The target was the DUF1330 domain-containing protein from Alphaproteobacteria bacterium.

Target sequence: MTAYLVAFGRVHKPEMMPEHEQHTPAVVAEYGGRYLVRGGTVVTLEGPAEDRRVVVVEFPDMASAQAFYESSGYRRVRDHLGDAVTADMFLLEGSCDEGQTKGKS

Starting minibinder sequence: SELNRFYGEALKGIVKGEDPEELFERLREKYKDNPVVQKVIDKVLKEIREKGLSAKDKEAIFDILFDNVIEARKELKKRAQ

A model of the two together, with the target as the first chain:
């Protein structure tokens, strides 16, 4: 079952981002992840305007996504950033359960 | 900057599973005229050798590289102020 890491972030100190922007993708790749959304334009369709930076990373499964989040490589970058970036982050299980998809043809 | 370019190249090599000795010695030659990059490479190779790390130890090498690049940036900021 694929998993997704979704982050809504706000960069308060852009000068601290270069290492995060280079290092984090390398660690993501090590855990089998790939970026689907990386700070692209956000268009709010309903509800309060969303003006934060959005990142979506796809992982092979929840275990891989969790291992990435807990990895020393990611924790080092995240801890270094501290309050230079504030974010809401979520791990989401994908909906590719074979039992659930069989009824939709 | 040359430090940013070095960092990106080092990360790519680690992800590909290149031998860290070969990777960082190649980058040492490429950036031979940059003393900041040379100092980072010296420290990284020293730690890799002391801990006996190889291409399979990607996370440990990521950590070593990150810590030393961050330290180098702090030193550069300090000199610019």
């Amino acid at each position: 079952m694929t998993a997704y890491l979704v982050a809504f972030g706000r960069v308060h100190k852009p000068e601290m981002m270069p290492e995060h922007e280079q290092h984090t993708p390398a660690v993501v790749a090590e855990y089998g992840g790939r970026y689907l959304v990386r700070g692209g334009t956000v268009v709010t369709l309903e509800g309060p305007a969303e003006d934060r930076r959005v990142v979506v990373v796809e992982f092979p499964d929840m275990a891989s996504a969790q291992a990435f989040y807990e990895s020393s490589g990611y924790r080092r970058v995240r801890d270094h950033l501290g309050d230079a970036v504030t974010a809401d982050m979520f791990l989401l299980e994908g909906s590719c359960d074979e039992g659930q998809t069989k009824g939709k043809s | 900057s040359e430090l940013n370019r070095f960092y990106g190249e080092a990360l790519k090599g680690i992800v590909k599973g290149e031998d860290p000795e070969e990777l960082f010695e190649r980058l040492r030659e490429k950036y031979k005229d940059n003393p900041v990059v040379q100092k980072v490479i010296d420290k990284v190779l020293k730690e890799i050798r002391e801990k006996g790390l190889s291409a399979k130890d990607k996370e440990a090498i990521f950590d070593i590289l990150f810590d030393n690049v961050i330290e180098a940036r702090k030193e550069l900021k300090k000199r610019a102020q």

Every structure and outcome here was computed, and none was measured in an assay.

Trial 1 made mutations E59K and F66Y in the starting design, the first reference, and the variant was predicted to behave as a weaker binder. Binder residues E59 and F66 both lay on helix 4, where E59 had hydrogen-bonded to target Y31 and F66 had nestled among target H23, R76, V77 and H80. The variant could not be placed reliably, leaving its contacts unknown.

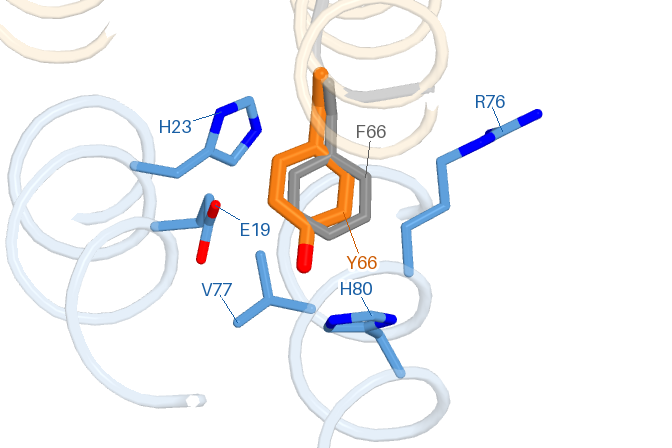
F66Y is overlaid on the reference pose near target H23, R76, V77 and H80, with the old side chain gray, the new one orange and target residues blue. Each close-up shows one of several predicted models, with close polar atoms joined by dashes; the description keeps to bonds found in a majority of the models.

In trial 2, the K58Q and I70L variant showed reduced binding in the prediction. On helix 4, K58 had formed a salt bridge with target E30, and I70 had rested against target E19 and H80. Glutamine removed the charge and leucine moved a branch point, but no dependable complex emerged to show which mattered.

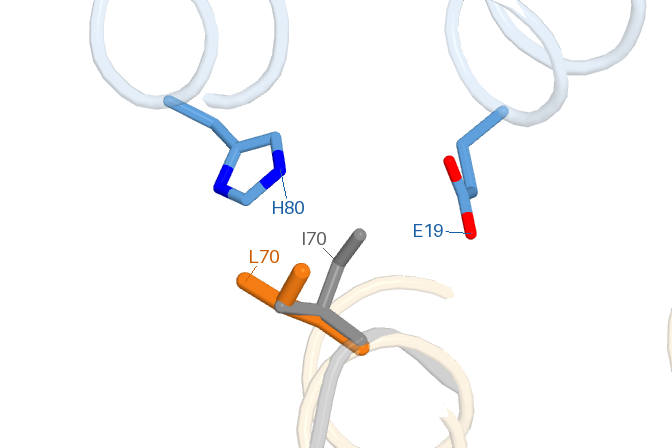
I70L is overlaid on the reference pose beside target E19 and H80.

When trial 3 introduced E59I and D63M, modelled binding was weakened. D63 had hydrogen-bonded to target S72 and the G73 backbone and formed a salt bridge with R76. Neither nonpolar replacement could reproduce those bonds or the one from E59 to target Y31, though the variant's position was too uncertain to establish a cause.

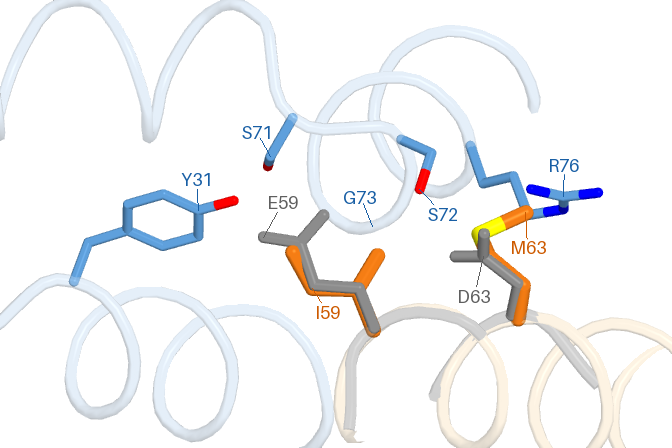
D63M and E59I are overlaid on the reference pose near target Y31, S72, G73 and R76.

The predicted effect of N4L, F66H and K77Y in trial 4 was weaker binding. N4, on helix 1, had a backbone hydrogen bond with target Q22, while binder K77 had no consistent contact. A smaller, more polar ring at 66 may have filled the space by target V77 less well, but the binding mode was unresolved.

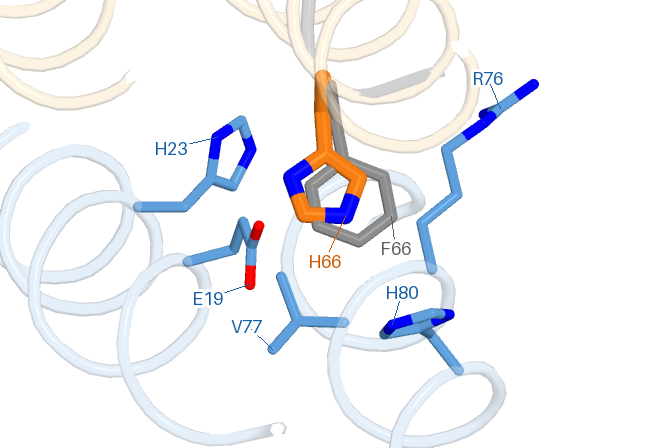
F66H is overlaid on the reference pose among target H23, R76, V77 and H80.

Trial 5, with E59N and D67Y, gave a variant expected to bind less well. D67 had made another salt bridge to target R76, which tyrosine could not supply, and asparagine shortened the side chain that had reached target Y31. No trustworthy arrangement was found.

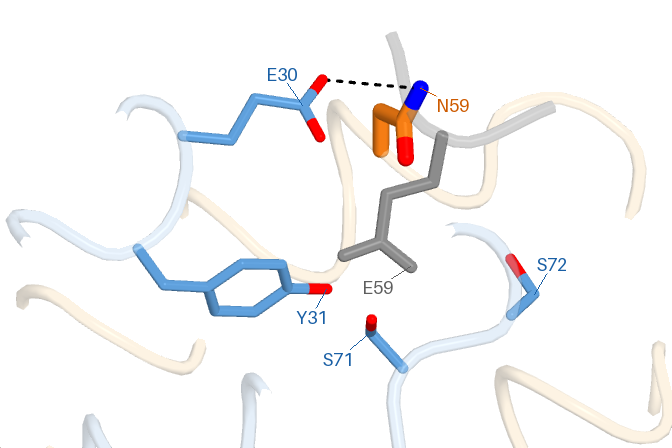
E59N is shown with target E30, Y31, S71 and S72.

The E59F, D63N and D67N variant of trial 6 showed lower predicted binding. The asparagines kept roughly the shape of the aspartates but neutralized both partners of target R76, while phenylalanine gave up the hydrogen bond to target Y31. Lost attraction was a plausible cause, unconfirmed because the complex was poorly defined.

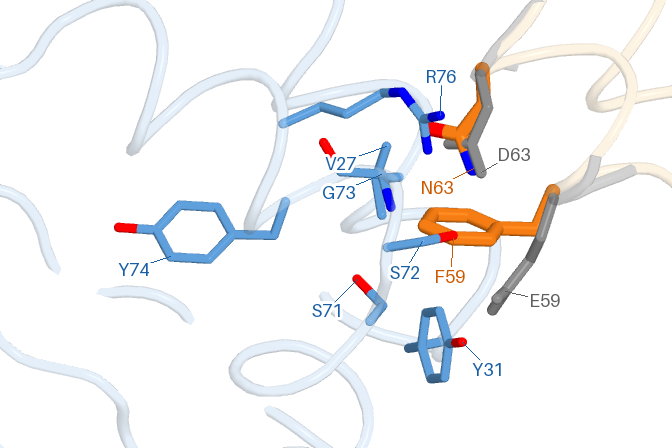
E59F and D63N are overlaid on the reference pose near target Y31, S72, G73 and R76.

With F62Y and I70M introduced in trial 7, computed binding weakened. F62, on helix 4, had lain over target A26, V27 and E30. A hydroxyl may have been awkward on that partly nonpolar patch, and methionine was more flexible than the isoleucine beside target H80. Neither idea could be checked, since the variant had no settled placement.

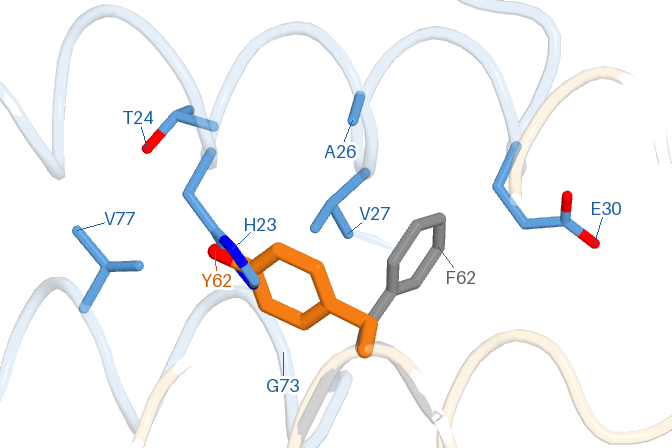
F62Y is overlaid on the reference pose near target A26, V27 and E30.

The expected effect of F66Y, I70L and R73K in trial 8 was that binding got weaker. Binder R73, farther along helix 4, had formed a salt bridge with target E19. Each mutation was conservative, yet together they reshaped the surface facing target E19 and H80, and no convincing complex remained.

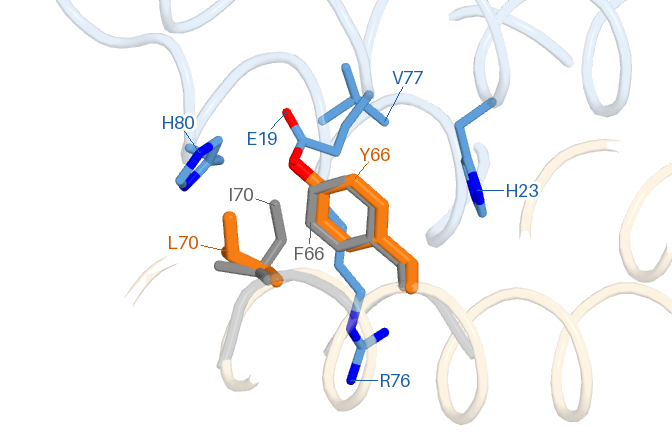
F66Y and I70L are overlaid on the reference pose near target E19, H23 and H80.

In trial 9, the Y7V and D63V variant was modelled as a poorer binder. Y7, on helix 1, had leaned against target E19, Q22 and H23 and hydrogen-bonded to H23. The valines removed side-chain hydrogen bonding from both contacting helices at once, and the variant's orientation was uncertain.

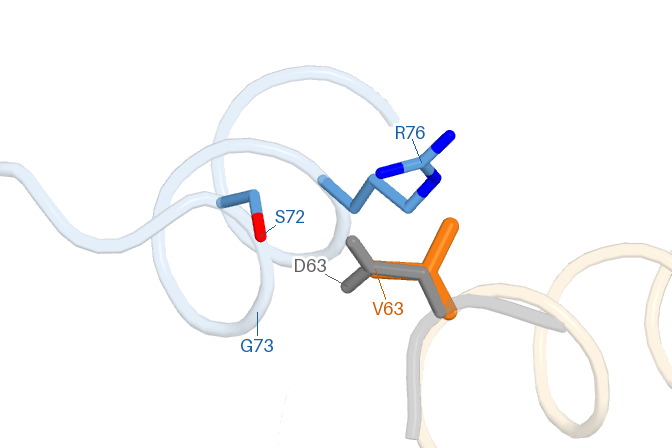
D63V is overlaid on the reference pose beside target S72, G73 and R76.

Trial 10's variant, K58H, E59S and F62V, showed reduced computed binding. It shortened the side chains facing target A26, V27, E30 and Y31, which might have left that patch poorly covered. Its contacts could not be read with confidence, and the starting design remained the reference.

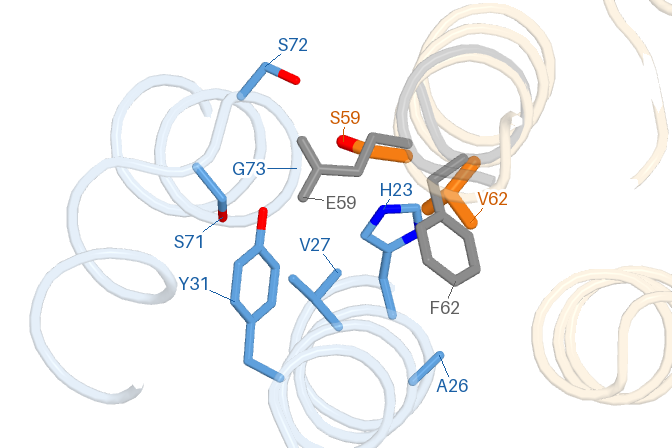
E59S and F62V are overlaid on the reference pose near target A26, V27 and Y31.

When trial 11 introduced N4Q and D63V, predicted binding was greatly improved. Q4 kept the backbone hydrogen bond with target Q22. V63 still lay against target S72 and R76 but lost the aspartate's polar bonds, leaving D67 to pair with R76. E59 gained a hydrogen bond to the target G73 backbone, and F62 reached target H23.

A compact nonpolar residue may have let helix 4 seat better, since burying an aspartate carries a cost for shedding water. However, D63V had also appeared in the weaker trial 9 variant, so it could not take the credit alone. Both mutations were carried into the new reference.

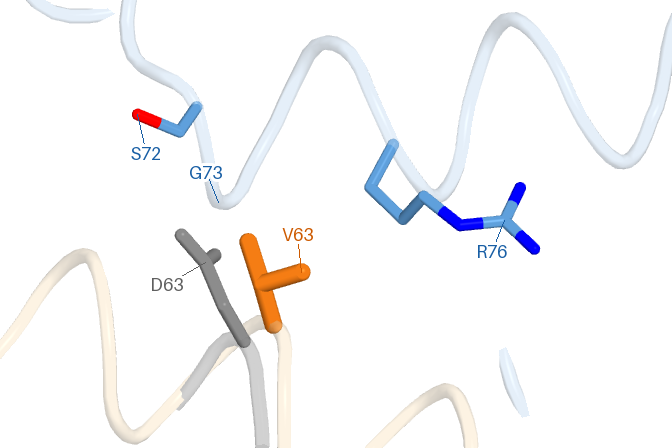
D63V is shown beside target S72, G73 and R76.

The predicted effect of Y7V and E59D in trial 12 was much weaker binding. Valine could not make Y7's hydrogen bond to target H23, and aspartate had less reach than E59, which had linked target Y31 and G73. The variant lacked a credible docked structure, so the two effects could not be separated.

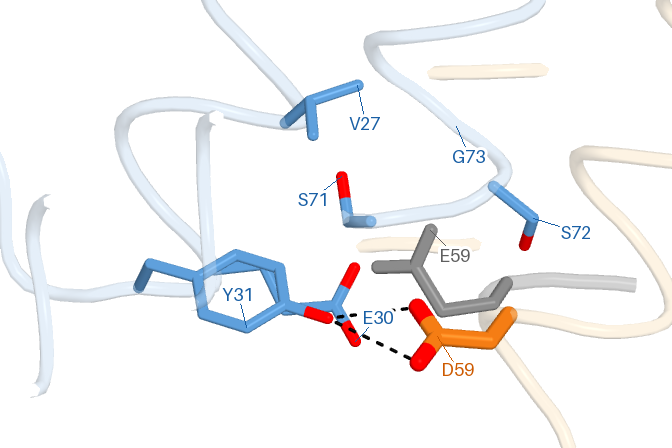
E59D is shown with target E30, Y31, S72 and G73.

In trial 13, the K58R, F66Y and R73Y variant was computed to be a far weaker binder. R58 preserved the salt bridge to target E30. Y66 added hydrogen bonds to target H20 and H80 but no longer touched E19. Y73 still lay against target E19, without arginine's salt bridge or its hydrogen bond to the E15 backbone. The new bonds apparently did not offset those losses, or the possible cost of burying a hydroxyl.

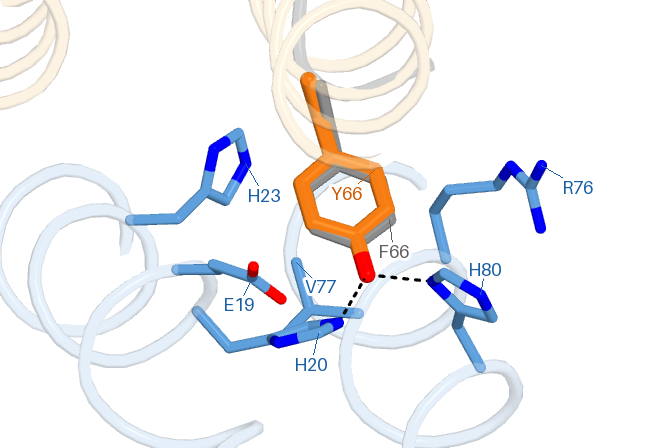
F66Y is shown among target H20, H23, R76, V77 and H80.

The F66Q, D67P and R73T variant of trial 14 showed sharply reduced binding in the prediction. It removed the ring beside target V77 and the side chains that formed salt bridges to target R76 and E19. Proline may also have distorted helix 4, as it lacks the backbone NH that a helix uses. No reliable binding mode was obtained.

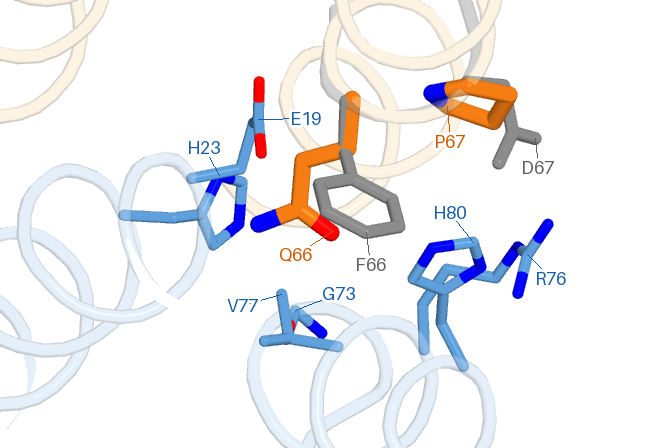
F66Q and D67P are overlaid on the reference pose near target H23, R76, V77 and H80.

When K58E, E59D and V69H were introduced in trial 15, modelled binding improved. V69, on helix 4, had only grazed target E19, whereas H69 lay against it and formed a hydrogen bond. D59 kept the bond to target Y31, lost the one to G73 and touched S71 and S72.

E58 gave up the salt bridge to target E30, and both E58 and D59 put negative charge near it. That repulsion did not explain a gain, which made H69 the most plausible contributor, although it was not isolated here. All three mutations entered the reference.

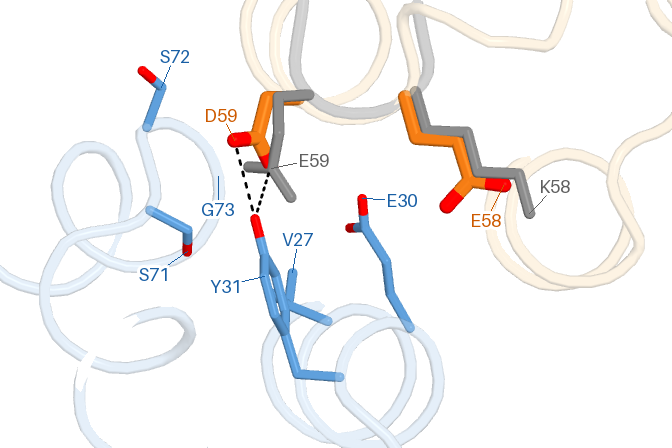
E59D and K58E are shown with target E30, Y31, S71 and S72.

The expected effect of E58P, V63D and F66W in trial 16 was far weaker binding. Proline replaced a side chain touching target E30, aspartate returned beside target S72 and R76, and tryptophan may have crowded the space between target H23 and H80. The resulting complex was too doubtful to single out a cause.

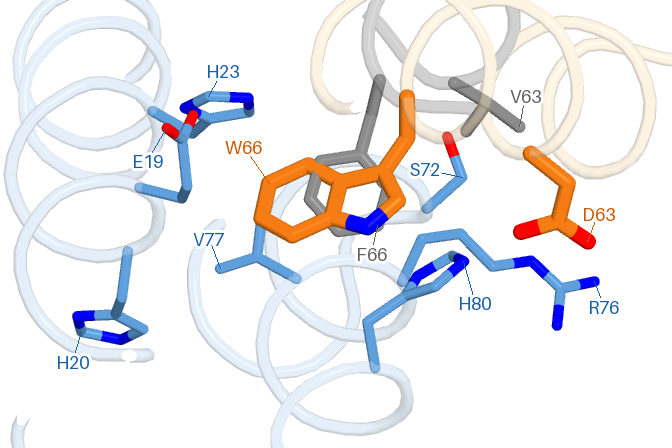
F66W and V63D are shown with target H23, S72, R76, V77 and H80.

Trial 17's Q4R and Y7V variant was predicted to behave as a much poorer binder. It adopted a different pose, in which R4 touched target A26 instead of hydrogen-bonding to Q22, and V7 had no persistent contact. Changing both helix 1 residues together may have loosened the hold around target Q22 and H23.

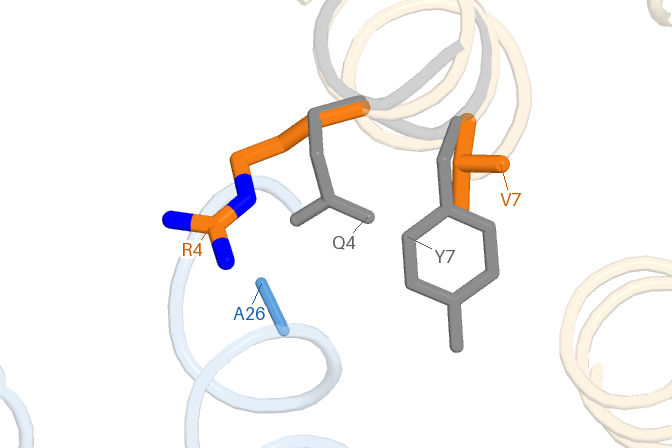
Q4R and Y7V are shown with target A26, with the old binder overlaid on the new pose.

In trial 18, the Y7V and E58K variant showed improved predicted binding. V7 lay against target Q22 and H23, without tyrosine's hydrogen bond or its contact with E19. H69 switched its hydrogen bond from target E19 to H23, and binder L65 also reached H23, while F62 lost touch with it. D59 moved off target S72 and against Y31. K58 removed a like charge beside target E30, though the salt bridge did not return. Both mutations were kept.

This variant differed from the far weaker one in trial 12 only by V69H. Histidine therefore mattered in this setting, probably by taking over the bond to target H23 that Y7 had supplied. Trial 17 suggested that H69 alone was not enough to accommodate V7 in every background.

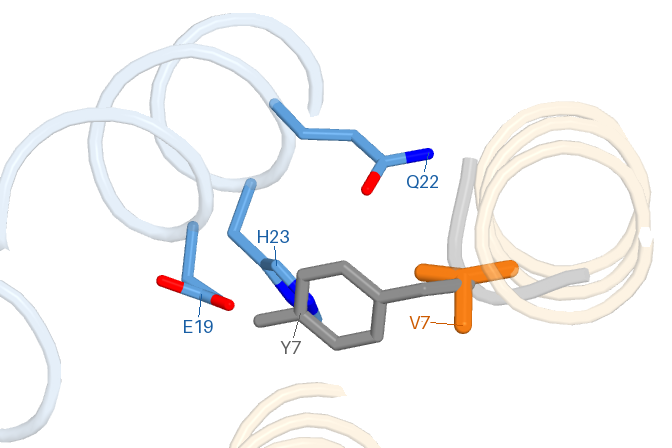
Y7V is shown with target E19, Q22 and H23.

The trial 18 design was the best overall, with a confidently modelled interface and far better predicted binding than the start. It carried N4Q, Y7V, E59D, D63V and V69H, with lysine restored at 58.

Final sequence: SELQRFVGEALKGIVKGEDPEELFERLREKYKDNPVVQKVIDKVLKEIREKGLSAKDKDAIFVILFDNHIEARKELKKRAQ

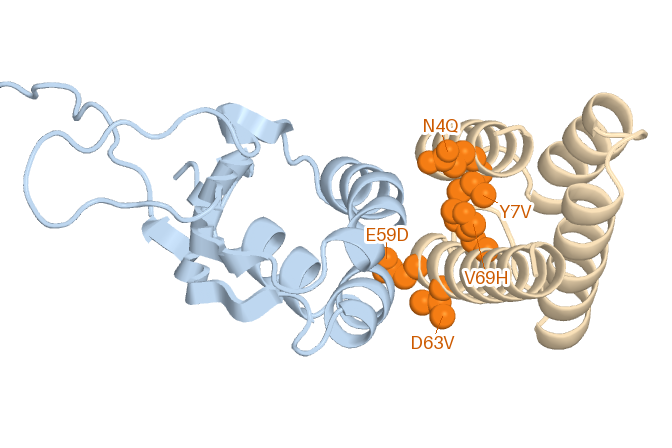
The final complex is shown with the target pale blue, the binder pale orange and side chains that differ from the start as orange spheres.

The predictions favored an interface carried by binder helix 4, with phenylalanine at 62 over target A26 and V27, phenylalanine at 66 among target H23, R76, V77 and H80, and isoleucine at 70 beside H80. Around these, they favored compact V63 against target S72 and R76, acidic D67 paired with R76, and basic R73 paired with target E19. An acidic residue at 59 served as a hydrogen-bond partner for target Y31, and lysine at 58 avoided extra negative charge near E30.

On helix 1, Q4 met target Q22, while nonpolar L11 and V15, never varied, covered target A26. Target H23 appeared to need a hydrogen-bond partner, either binder Y7 or H69. The predictions argued against shrinking position 7 without H69, replacing F62, F66 or I70, removing the charges at 67 and 73, or putting proline in helix 4. Because the mutations always came in groups, these cautions applied more firmly to the combinations than to any single residue.